# Reading a minibinder's interface with RimM

RimM is a bacterial ribosome maturation factor that helps assemble the small ribosomal subunit. Our target comes from Bacteroidota, and its sequence may cover just one domain.

The target: MASLRLENCVRIGYFQRTHGIEGTLVLDFSPEWGLSLASTTILILEINGLPVPWFIAEYGIRITSANTALVDLEWIEDDASAQKLCGLKVFLEKKEVIPAGKDQNYGTYEGFTIVDEQDEPVGLIIAENDYSGNFVFSVKTKKGTILVPYHPDLLIKADARQKKLTMQLPPGLVGI

The starting binder, a helical miniprotein of 64 residues: MSLENPTEEEAEEIVESMVRRFKERFGLDDEEIKEIFIALMIPLGLFSPILQPVVRRYFKERFR

Co-folded model of the target and the binder:
Amino acid sequence: MASLRLENCVRIGYFQRTHGIEGTLVLDFSPEWGLSLASTTILILEINGLPVPWFIAEYGIRITSANTALVDLEWIEDDASAQKLCGLKVFLEKKEVIPAGKDQNYGTYEGFTIVDEQDEPVGLIIAENDYSGNFVFSVKTKKGTILVPYHPDLLIKADARQKKLTMQLPPGLVGI
Amino acid sequence: MSLENPTEEEAEEIVESMVRRFKERFGLDDEEIKEIFIALMIPLGLFSPILQPVVRRYFKERFR
């Protein structure tokens, strides 16, 4: 690949296993890449020592922990195809890496603004907390700080360049 | 639009779009993209059964 070389990529992890029957993959990744992973549209797979790019499906990255994400790749729509990707090393292009800060990557969304499905601002994420796998954002709003539960099924889109997190929110959350 | 069971015309559009996106995003030429799709991805079974013949036909038609 003349313009794409593994020396210009960084390894972020590997596909550990499949999830479900529709082609979803579980990515085990190093936490320092969480911010970059949340905003990328492409992953680089190493196949036979060569970098093979693959586009992420619409809303196809759902980070579930500091080390784990659910990944839907374009064109990988059944379990048999997804199983063939298990064990492959996963990379990002160095030019697409977003600096995550030096402290840790579990809190990758701190400093992001949450918006709802209508792109209306909800507030600023000032902290992330893990209560035994129940991830909760502390969100500063005009009316004070509220707690917003995070689950990957609630995440619509993460935009690391704009620091914007679009989420499906329960009715009445704003009234809290 | 997610098309879990695309028509043949939809599958052709999907392949054309993917090739265009590879050229634009990575600066790959037609031969490089053909090598990735035909020599690496298809033998590993990385395209769905619906898409594999469309990919093969795309490059056959372009490289006559």

The site centers on target strands bearing Ile42, Pro53, Trp54 and Phe55. Around them lie the target's N-terminus, a loop from Glu74 to Asp78, and a helix carrying Lys84 and Leu85.

All structures and binding outcomes here are computational estimates, and none has been measured. Each mutant adds substitutions to the running best binder, initially the starting design, and is compared with it.

## 1. What does Leu46→Met/Lys60→Arg do to the interaction?

It tightens the predicted interaction greatly, and both substitutions enter the running best. On the binder's second helix, Leu46 packs against target Trp54 and Leu85, whereas the longer, more flexible Met reaches Ile76, Lys84 and Leu85. Position 60, on the third helix, has no lasting contact either way.

Meanwhile, binder Leu3 settles against target Trp54 and Trp75 and forms a backbone hydrogen bond with Trp75, although binder Met41 loses its packing. Met46 is the likelier contributor, but it is not tested alone.

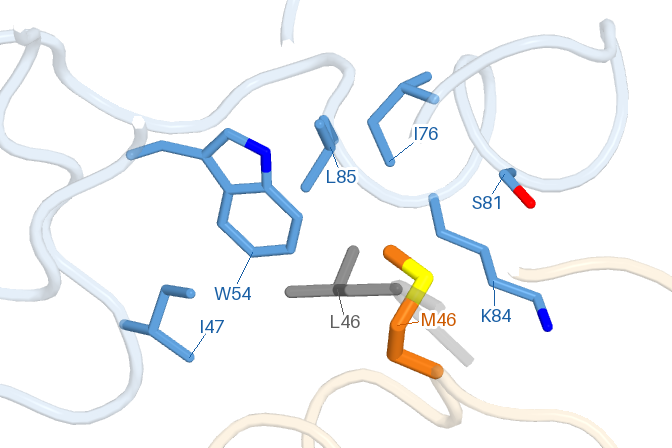
Leu46→Met near target Trp54, Ile76, Lys84 and Leu85, with the old side chain gray, the new one orange and target residues blue. These views use one predicted model apiece and draw its polar contacts as dashes; only those that persist from model to model count as bonds in the text.

## 2. Does Pro6→Val/Ile36→Leu hold the target more tightly?

Seemingly not; its modelled grip loosens. Position 6, in the binder's opening loop, makes no stable contact before or after. On the second helix, residue 36 trades target Val52 for Met1 and Pro53. The binder shifts, and its Leu3 loses both the Trp54 packing and the backbone bond to Trp75. Removing a rigid proline may unsettle that loop.

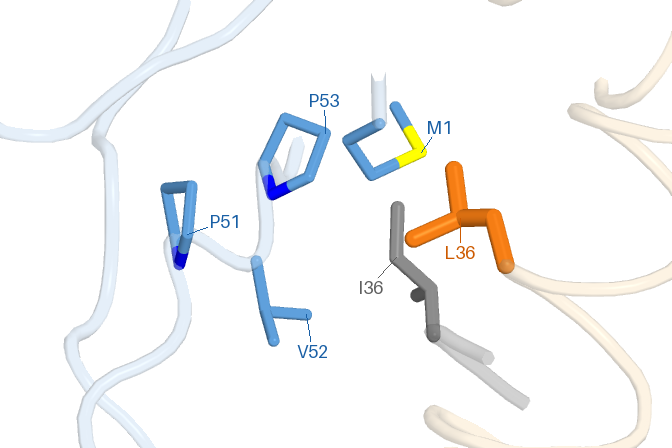
Ile36→Leu beside target Met1, Val52 and Pro53.

## 3. Briefly: Glu8→Arg/Ile36→Leu and binding?

The prediction is a severe impairment. Position 8, on the first helix, stays off the target, while Leu36 keeps target Val52 and adds Pro53. Binder Leu3 again loses its Trp54 packing and backbone bond. The local contacts don't explain so large a drop, and the charge reversal cannot be separated from Leu36.

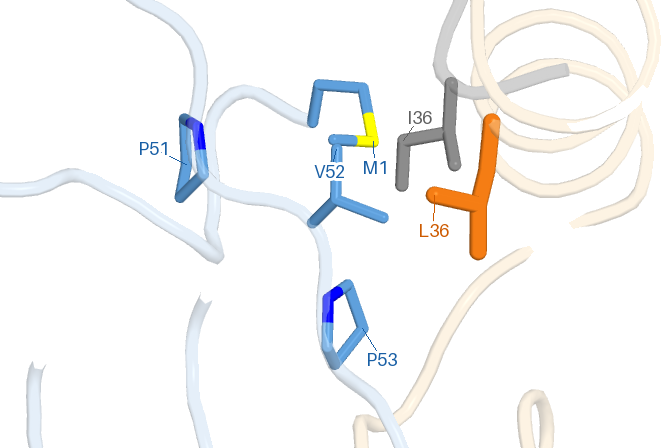
Ile36→Leu with target Pro51, Val52 and Pro53.

## 4. Does Arg21→Tyr/Pro43→Ile damage the interface?

Yes, predicted binding suffers badly. Arg21, on the first helix, lies against target Phe55 and forms a salt bridge with Glu74. Tyr keeps the packing but has no charge to offer, a plausible cost. On the second helix, Ile43 adds target Ile47 to proline's contact with Asn48, yet binder Leu44 leaves target Lys84 and binder Leu3 leaves Trp54.

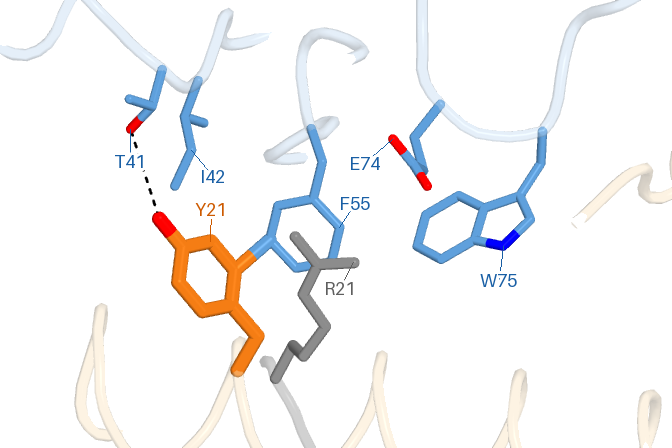
Arg21→Tyr near target Phe55 and Glu74.

## 5. How does Ser2→Tyr/Phe26→His affect the interaction?

It loosens the computed interaction drastically, leaving no reliable bound arrangement. In the running best, Ser2 hydrogen-bonds to target Asp78, and Phe26, at the end of the first helix, nestles among target Leu4, Ile42, Ile44, Pro53 and Glu93. Polar histidine probably suits that mostly greasy pocket poorly, though a bulky Tyr2 could also interfere.

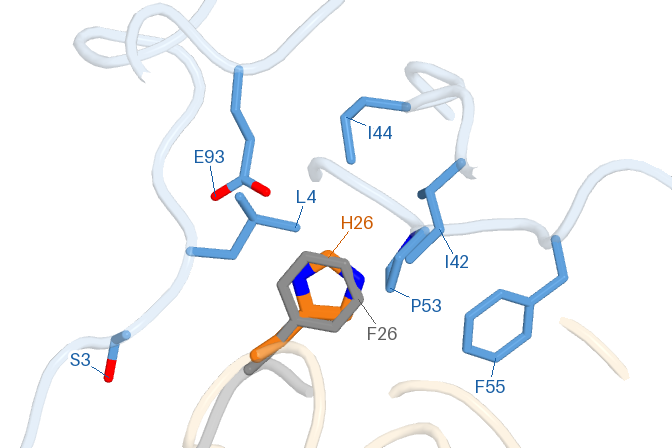
Phe26→His among target Leu4, Ile42, Ile44, Pro53 and Glu93.

## 6. Is the grip of Arg21→Glu/Leu28→Phe any tighter?

Apparently not; the predicted hold weakens. Glu21 still touches target Phe55, but the salt bridge is gone and an acid now sits near Glu74. In the loop after the first helix, Phe28 packs against target Ser3, Leu4 and Pro53, where leucine only grazed the first two. That extra packing comes with a shifted pose in which binder Leu3 loses its backbone bond.

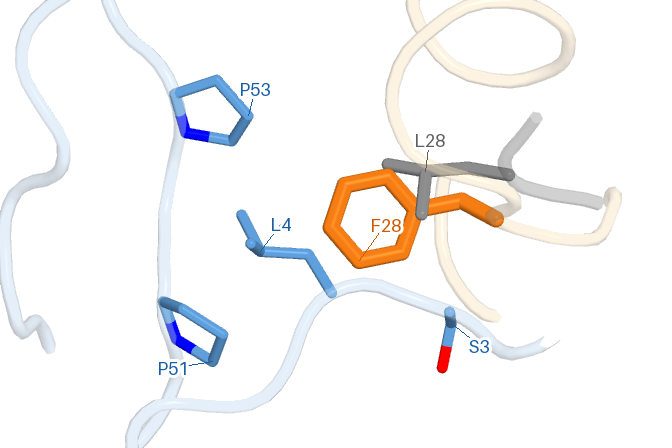
Leu28→Phe beside target Ser3, Leu4 and Pro53.

## 7. What about Pro6→Val/Ile14→Val/Met41→Gly and binding?

The combination is expected to impair it. The smaller Val14, on the first helix, still meets target Trp75, and positions 6 and 41 have no persistent contact in either form. The binder nevertheless shifts, and its Leu3 loses the Trp54 packing and backbone bond. The cause may be indirect, since losing proline and gaining glycine both add flexibility.

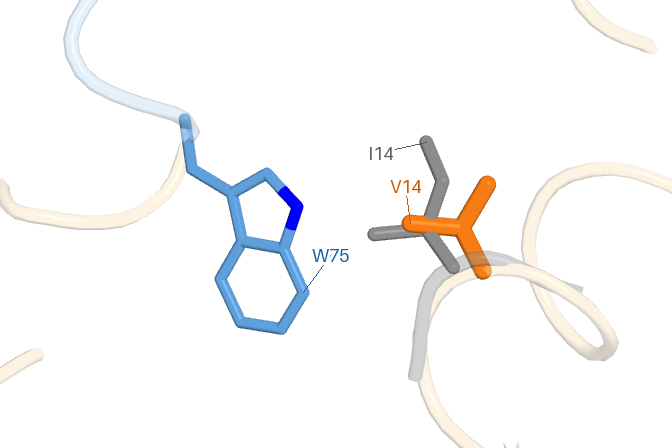
Ile14→Val at target Trp75, with the previous binder overlaid on the mutant's pose.

## 8. Would Glu4→Lys/Arg21→Glu/Phe26→Tyr harm the interface?

Yes, binding likely suffers heavily, and no dependable complex is predicted. Binder Glu4 sits beside target Asp78, so lysine might have relieved a repulsion. However, Glu21 removes the positive partner of target Glu74, and Tyr26 brings a hydroxyl to a largely nonpolar pocket. Without a trustworthy pose, these effects cannot be told apart.

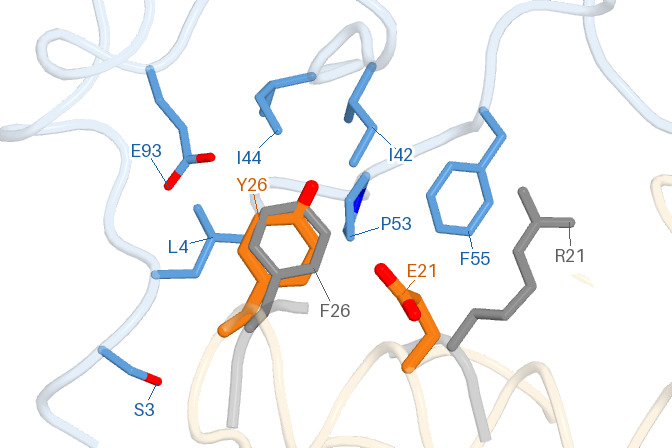
Phe26→Tyr and Arg21→Glu, with target Ile42, Pro53, Phe55 and Glu93.

## 9. What happens to the interaction with Met18→Phe/Phe26→His?

It loosens sharply in the prediction, again with no convincing placement. Met18, on the first helix, rests against target Trp75, where a rigid ring may fit less easily. His26 has now accompanied this result with two different partners, which casts suspicion on it.

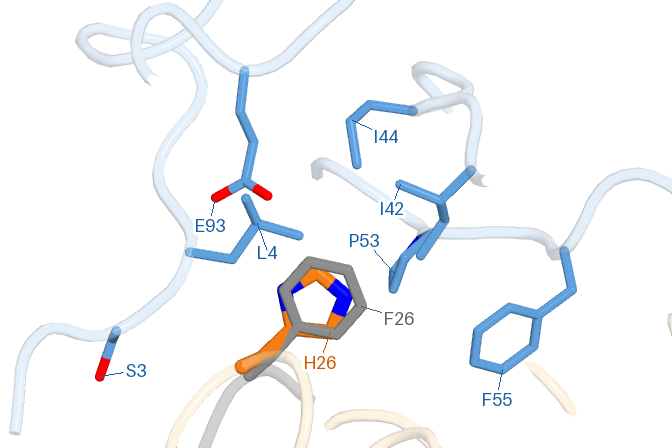
Phe26→His with target Leu4, Ile42, Pro53 and Phe55.

## 10. Does Arg25→Tyr/Phe26→His hold on more firmly?

Seemingly not; its computed grip slackens. On the first helix, Arg25 forms salt bridges with target Glu93 and Glu96. Tyr gives these up, but hydrogen-bonds to Glu93 and spreads from Ile42 onto Pro53 and Phe55. His26 makes no stable contact, and binder Leu3 loses its backbone bond. Tyr25 may partly replace the missing phenylalanine, which would explain why a pose survives.

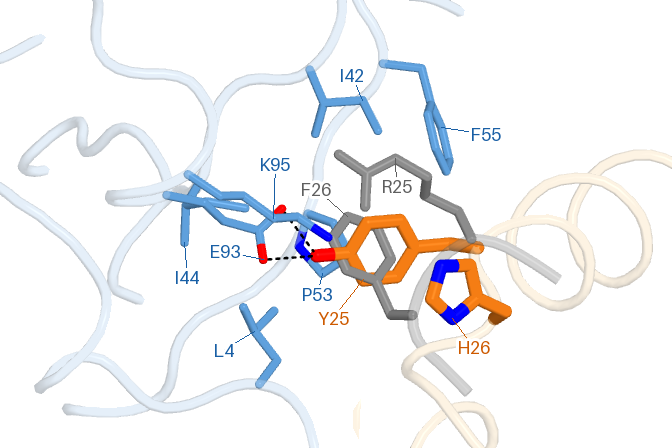
Phe26→His and Arg25→Tyr near target Ile42, Pro53, Phe55 and Glu93.

## 11. In short: Ala39→Gly/Leu40→Val/Pro43→Ala and binding?

The modelled improvement is large, and all three join the running best. Each trims the second helix. Leu40 packs on target Trp54 and Pro43 on Asn48, whereas Val40 only brushes Val52 and Pro53, and Ala43 skims Ile47, Val52 and Trp54. Position 39 barely meets the target either way.

The gains appear elsewhere: binder Phe22 reaches target Ile42, binder Ile36 reaches target Leu4, and binder Met1 makes a backbone hydrogen bond to Glu77. A few contacts go, including binder Phe26 with Ile44. Less bulk and the loss of a proline may let the helix seat better, but no single substitution can claim the credit.

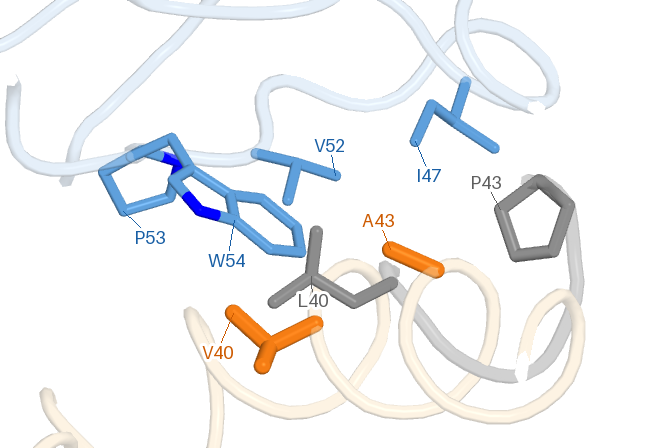
Leu40→Val and Pro43→Ala facing target Ile47, Val52, Pro53 and Trp54, with the previous binder overlaid on the mutant's pose.

## 12. Is the interface damaged by Phe26→Tyr/Asp29→Gly/Phe47→Trp?

Yes, predicted binding falls steeply, with no credible docked pose. Phe47, on the second helix, is surrounded by target Trp54, Ile76, Ser81, Lys84 and Leu85, so tryptophan may be too large. Tyr26 alters the other aromatic anchor at the same time, while Asp29 is a loop residue with no steady contact to lose.

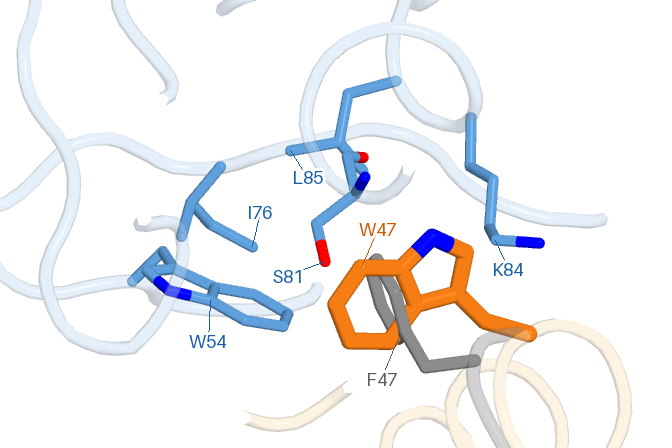
Phe47→Trp among target Trp54, Ile76, Ser81, Lys84 and Leu85, with the mutant overlaid on the earlier design's pose.

## 13. What does Leu3→Ala/Glu4→Arg/Phe22→Leu do to the interaction?

It is predicted to loosen it greatly. Ala3 gives up leucine's packing on target Trp54 and Trp75, along with the backbone bond. Glu4, which by now hydrogen-bonds to target Ser81 and pairs with Lys84, becomes an arginine with no lasting contact. On the first helix, Leu22 keeps target Pro53 and Phe55 but loses Ile42. All three losses could contribute.

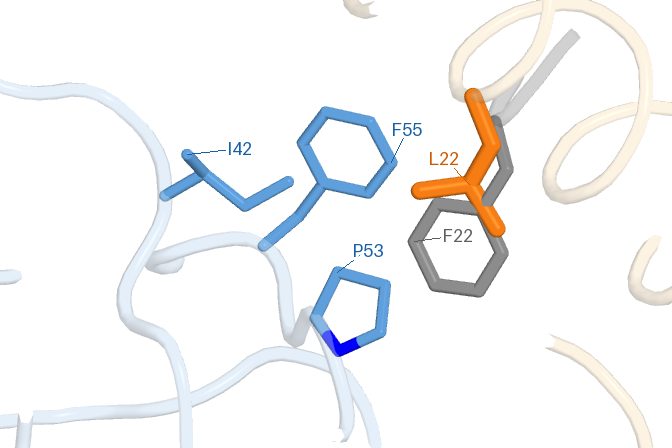
Phe22→Leu against target Ile42, Pro53 and Phe55.

## 14. Does Ser2→Gly/Asp29→Leu/Glu35→Asp cling more tightly?

Seemingly not; its expected grip is much weaker. Gly2 exchanges serine's hydrogen bond to target Asp78 for a backbone bond to Glu77. On the second helix, the shorter Asp35 loses glutamate's hydrogen bond to target Ser3. Position 29 stays unengaged, and binder Phe22 slips off Ile42. These modest changes don't fully account for the drop.

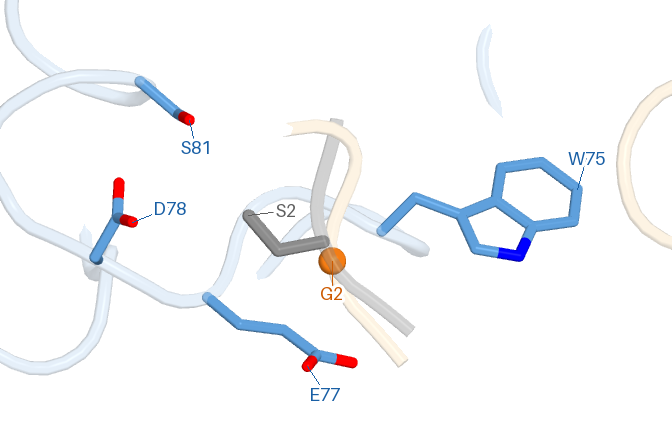
Ser2→Gly near target Glu77 and Asp78.

## 15. Briefly: Phe26→Gln/Glu32→Ser and binding?

The pair impairs predicted binding. Gln26 touches target Ile42 and Phe55 but abandons Leu4, Pro53 and Glu93, while position 32 remains marginal beside the target's N-terminus. Binder Leu3 loses its backbone bond, and binder Ile14 leaves Trp75. A polar amide seems a poor substitute for the hydrophobic ring.

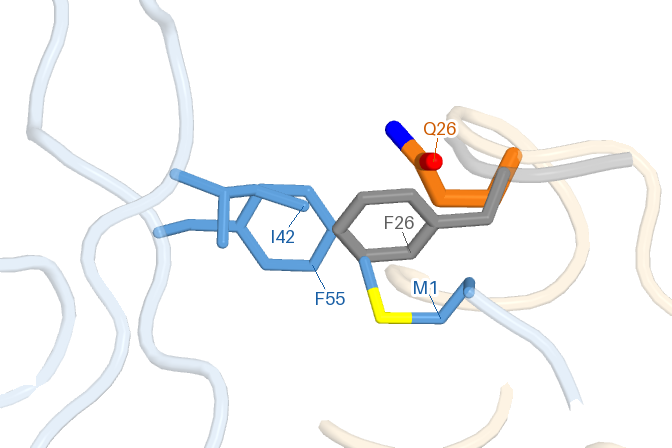
Phe26→Gln near target Ile42 and Phe55, with the previous binder overlaid on the mutant's pose.

## 16. Does Ile36→Leu/Arg64→Asn hurt the interface?

No, it likely benefits modelled binding, and both substitutions pass into the running best. Leu36 packs on target Leu4 and Pro53 just as isoleucine does, and the C-terminal residue 64 has no stable contact, so the contacts leave the gain unexplained. Leu36 fared poorly in mutants 2 and 3, but with different partners and before the second helix was trimmed.

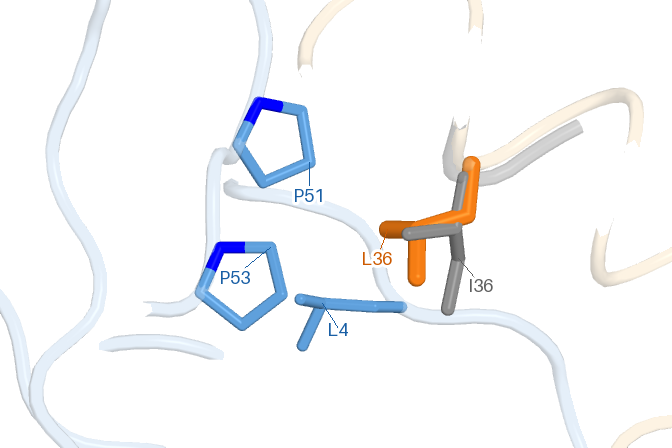
Ile36→Leu beside target Leu4, Pro51 and Pro53.

## 17. How does Met1→Ser/Ser17→Asn/Ala43→Tyr change the interaction?

It loosens the computed interaction substantially. Ser1 loses the backbone bond to target Glu77, and Asn17 loses a faint touch on Trp75. Despite its size, Tyr43 finds no steady contact where alanine skims the target's strands. Binder Leu3 also leaves Trp54, and binder Glu4 releases Ser81 and Lys84. A bulky residue 43 may disturb the seating, though it is not isolated here.

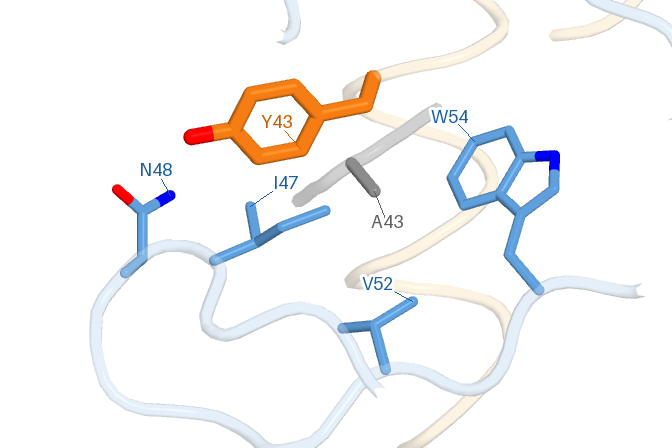
Ala43→Tyr near target Ile47, Asn48, Val52 and Trp54.

## 18. Does Leu3→Met/Glu4→Gln hold the target more tightly?

Seemingly not; its predicted grip stays similar, and the running best stands. Met3 preserves the packing on target Trp54 and Trp75 and the backbone bond. Gln4 keeps the hydrogen bond to target Ser81 while shedding both the Lys84 salt bridge and the repulsion from Asp78, changes that may roughly cancel.

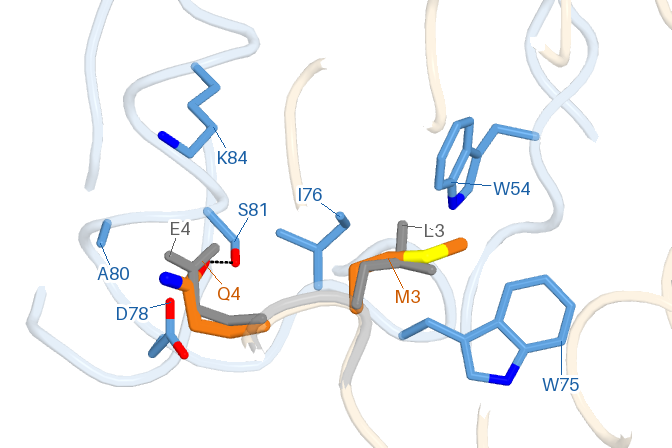
Glu4→Gln and Leu3→Met with target Trp54, Trp75, Asp78, Ser81 and Lys84.

## What RimM wants from a binder

The best design overall is mutant 16, predicted to bind far better than the start, with a confidently modelled interface. It carries Ile36→Leu/Ala39→Gly/Leu40→Val/Pro43→Ala/Leu46→Met/Lys60→Arg/Arg64→Asn.

Its sequence: MSLENPTEEEAEEIVESMVRRFKERFGLDDEEIKELFIGVMIALGMFSPILQPVVRRYFRERFN

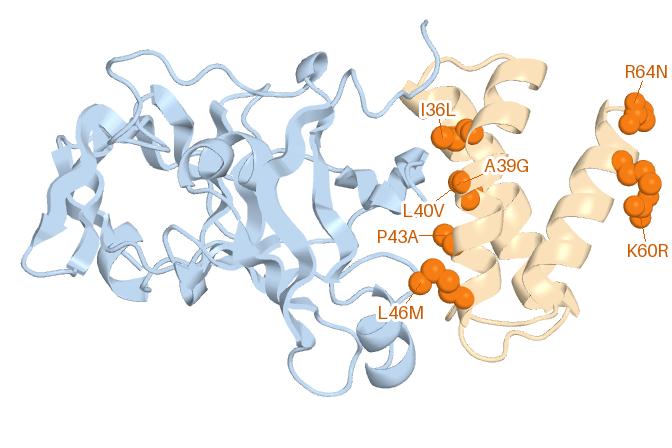
The final complex, with the target pale blue, the binder pale orange and side chains that differ from the start as orange spheres.

Because substitutions always come in groups, these lessons rest on patterns. The predictions favor phenylalanines at binder positions 22 and 26, over target Ile42 and Pro53, and at 47, between Trp54 and Leu85. They also favor Leu or Met at binder position 3, lying on both target tryptophans with its backbone bonded to Trp75. Many weaker mutants lose part of that attachment.

Around these anchors, the favored binder keeps hydrophobic residues at 14 and 18 against target Trp75, Leu36 against target Leu4 and Pro53, and Met46 against Lys84. Its Arg21 pairs with target Glu74, its Arg25 with Glu93 and Glu96, and its Glu35 with Arg5. Glu or Gln at binder position 4 supplies a hydrogen bond to Ser81, and positions 39, 40 and 43 do best as a set of small residues.

The predictions argue against His, Tyr or Gln at binder position 26, bulk at 43, a shortened side chain at 3, and giving up the positive charge at 21.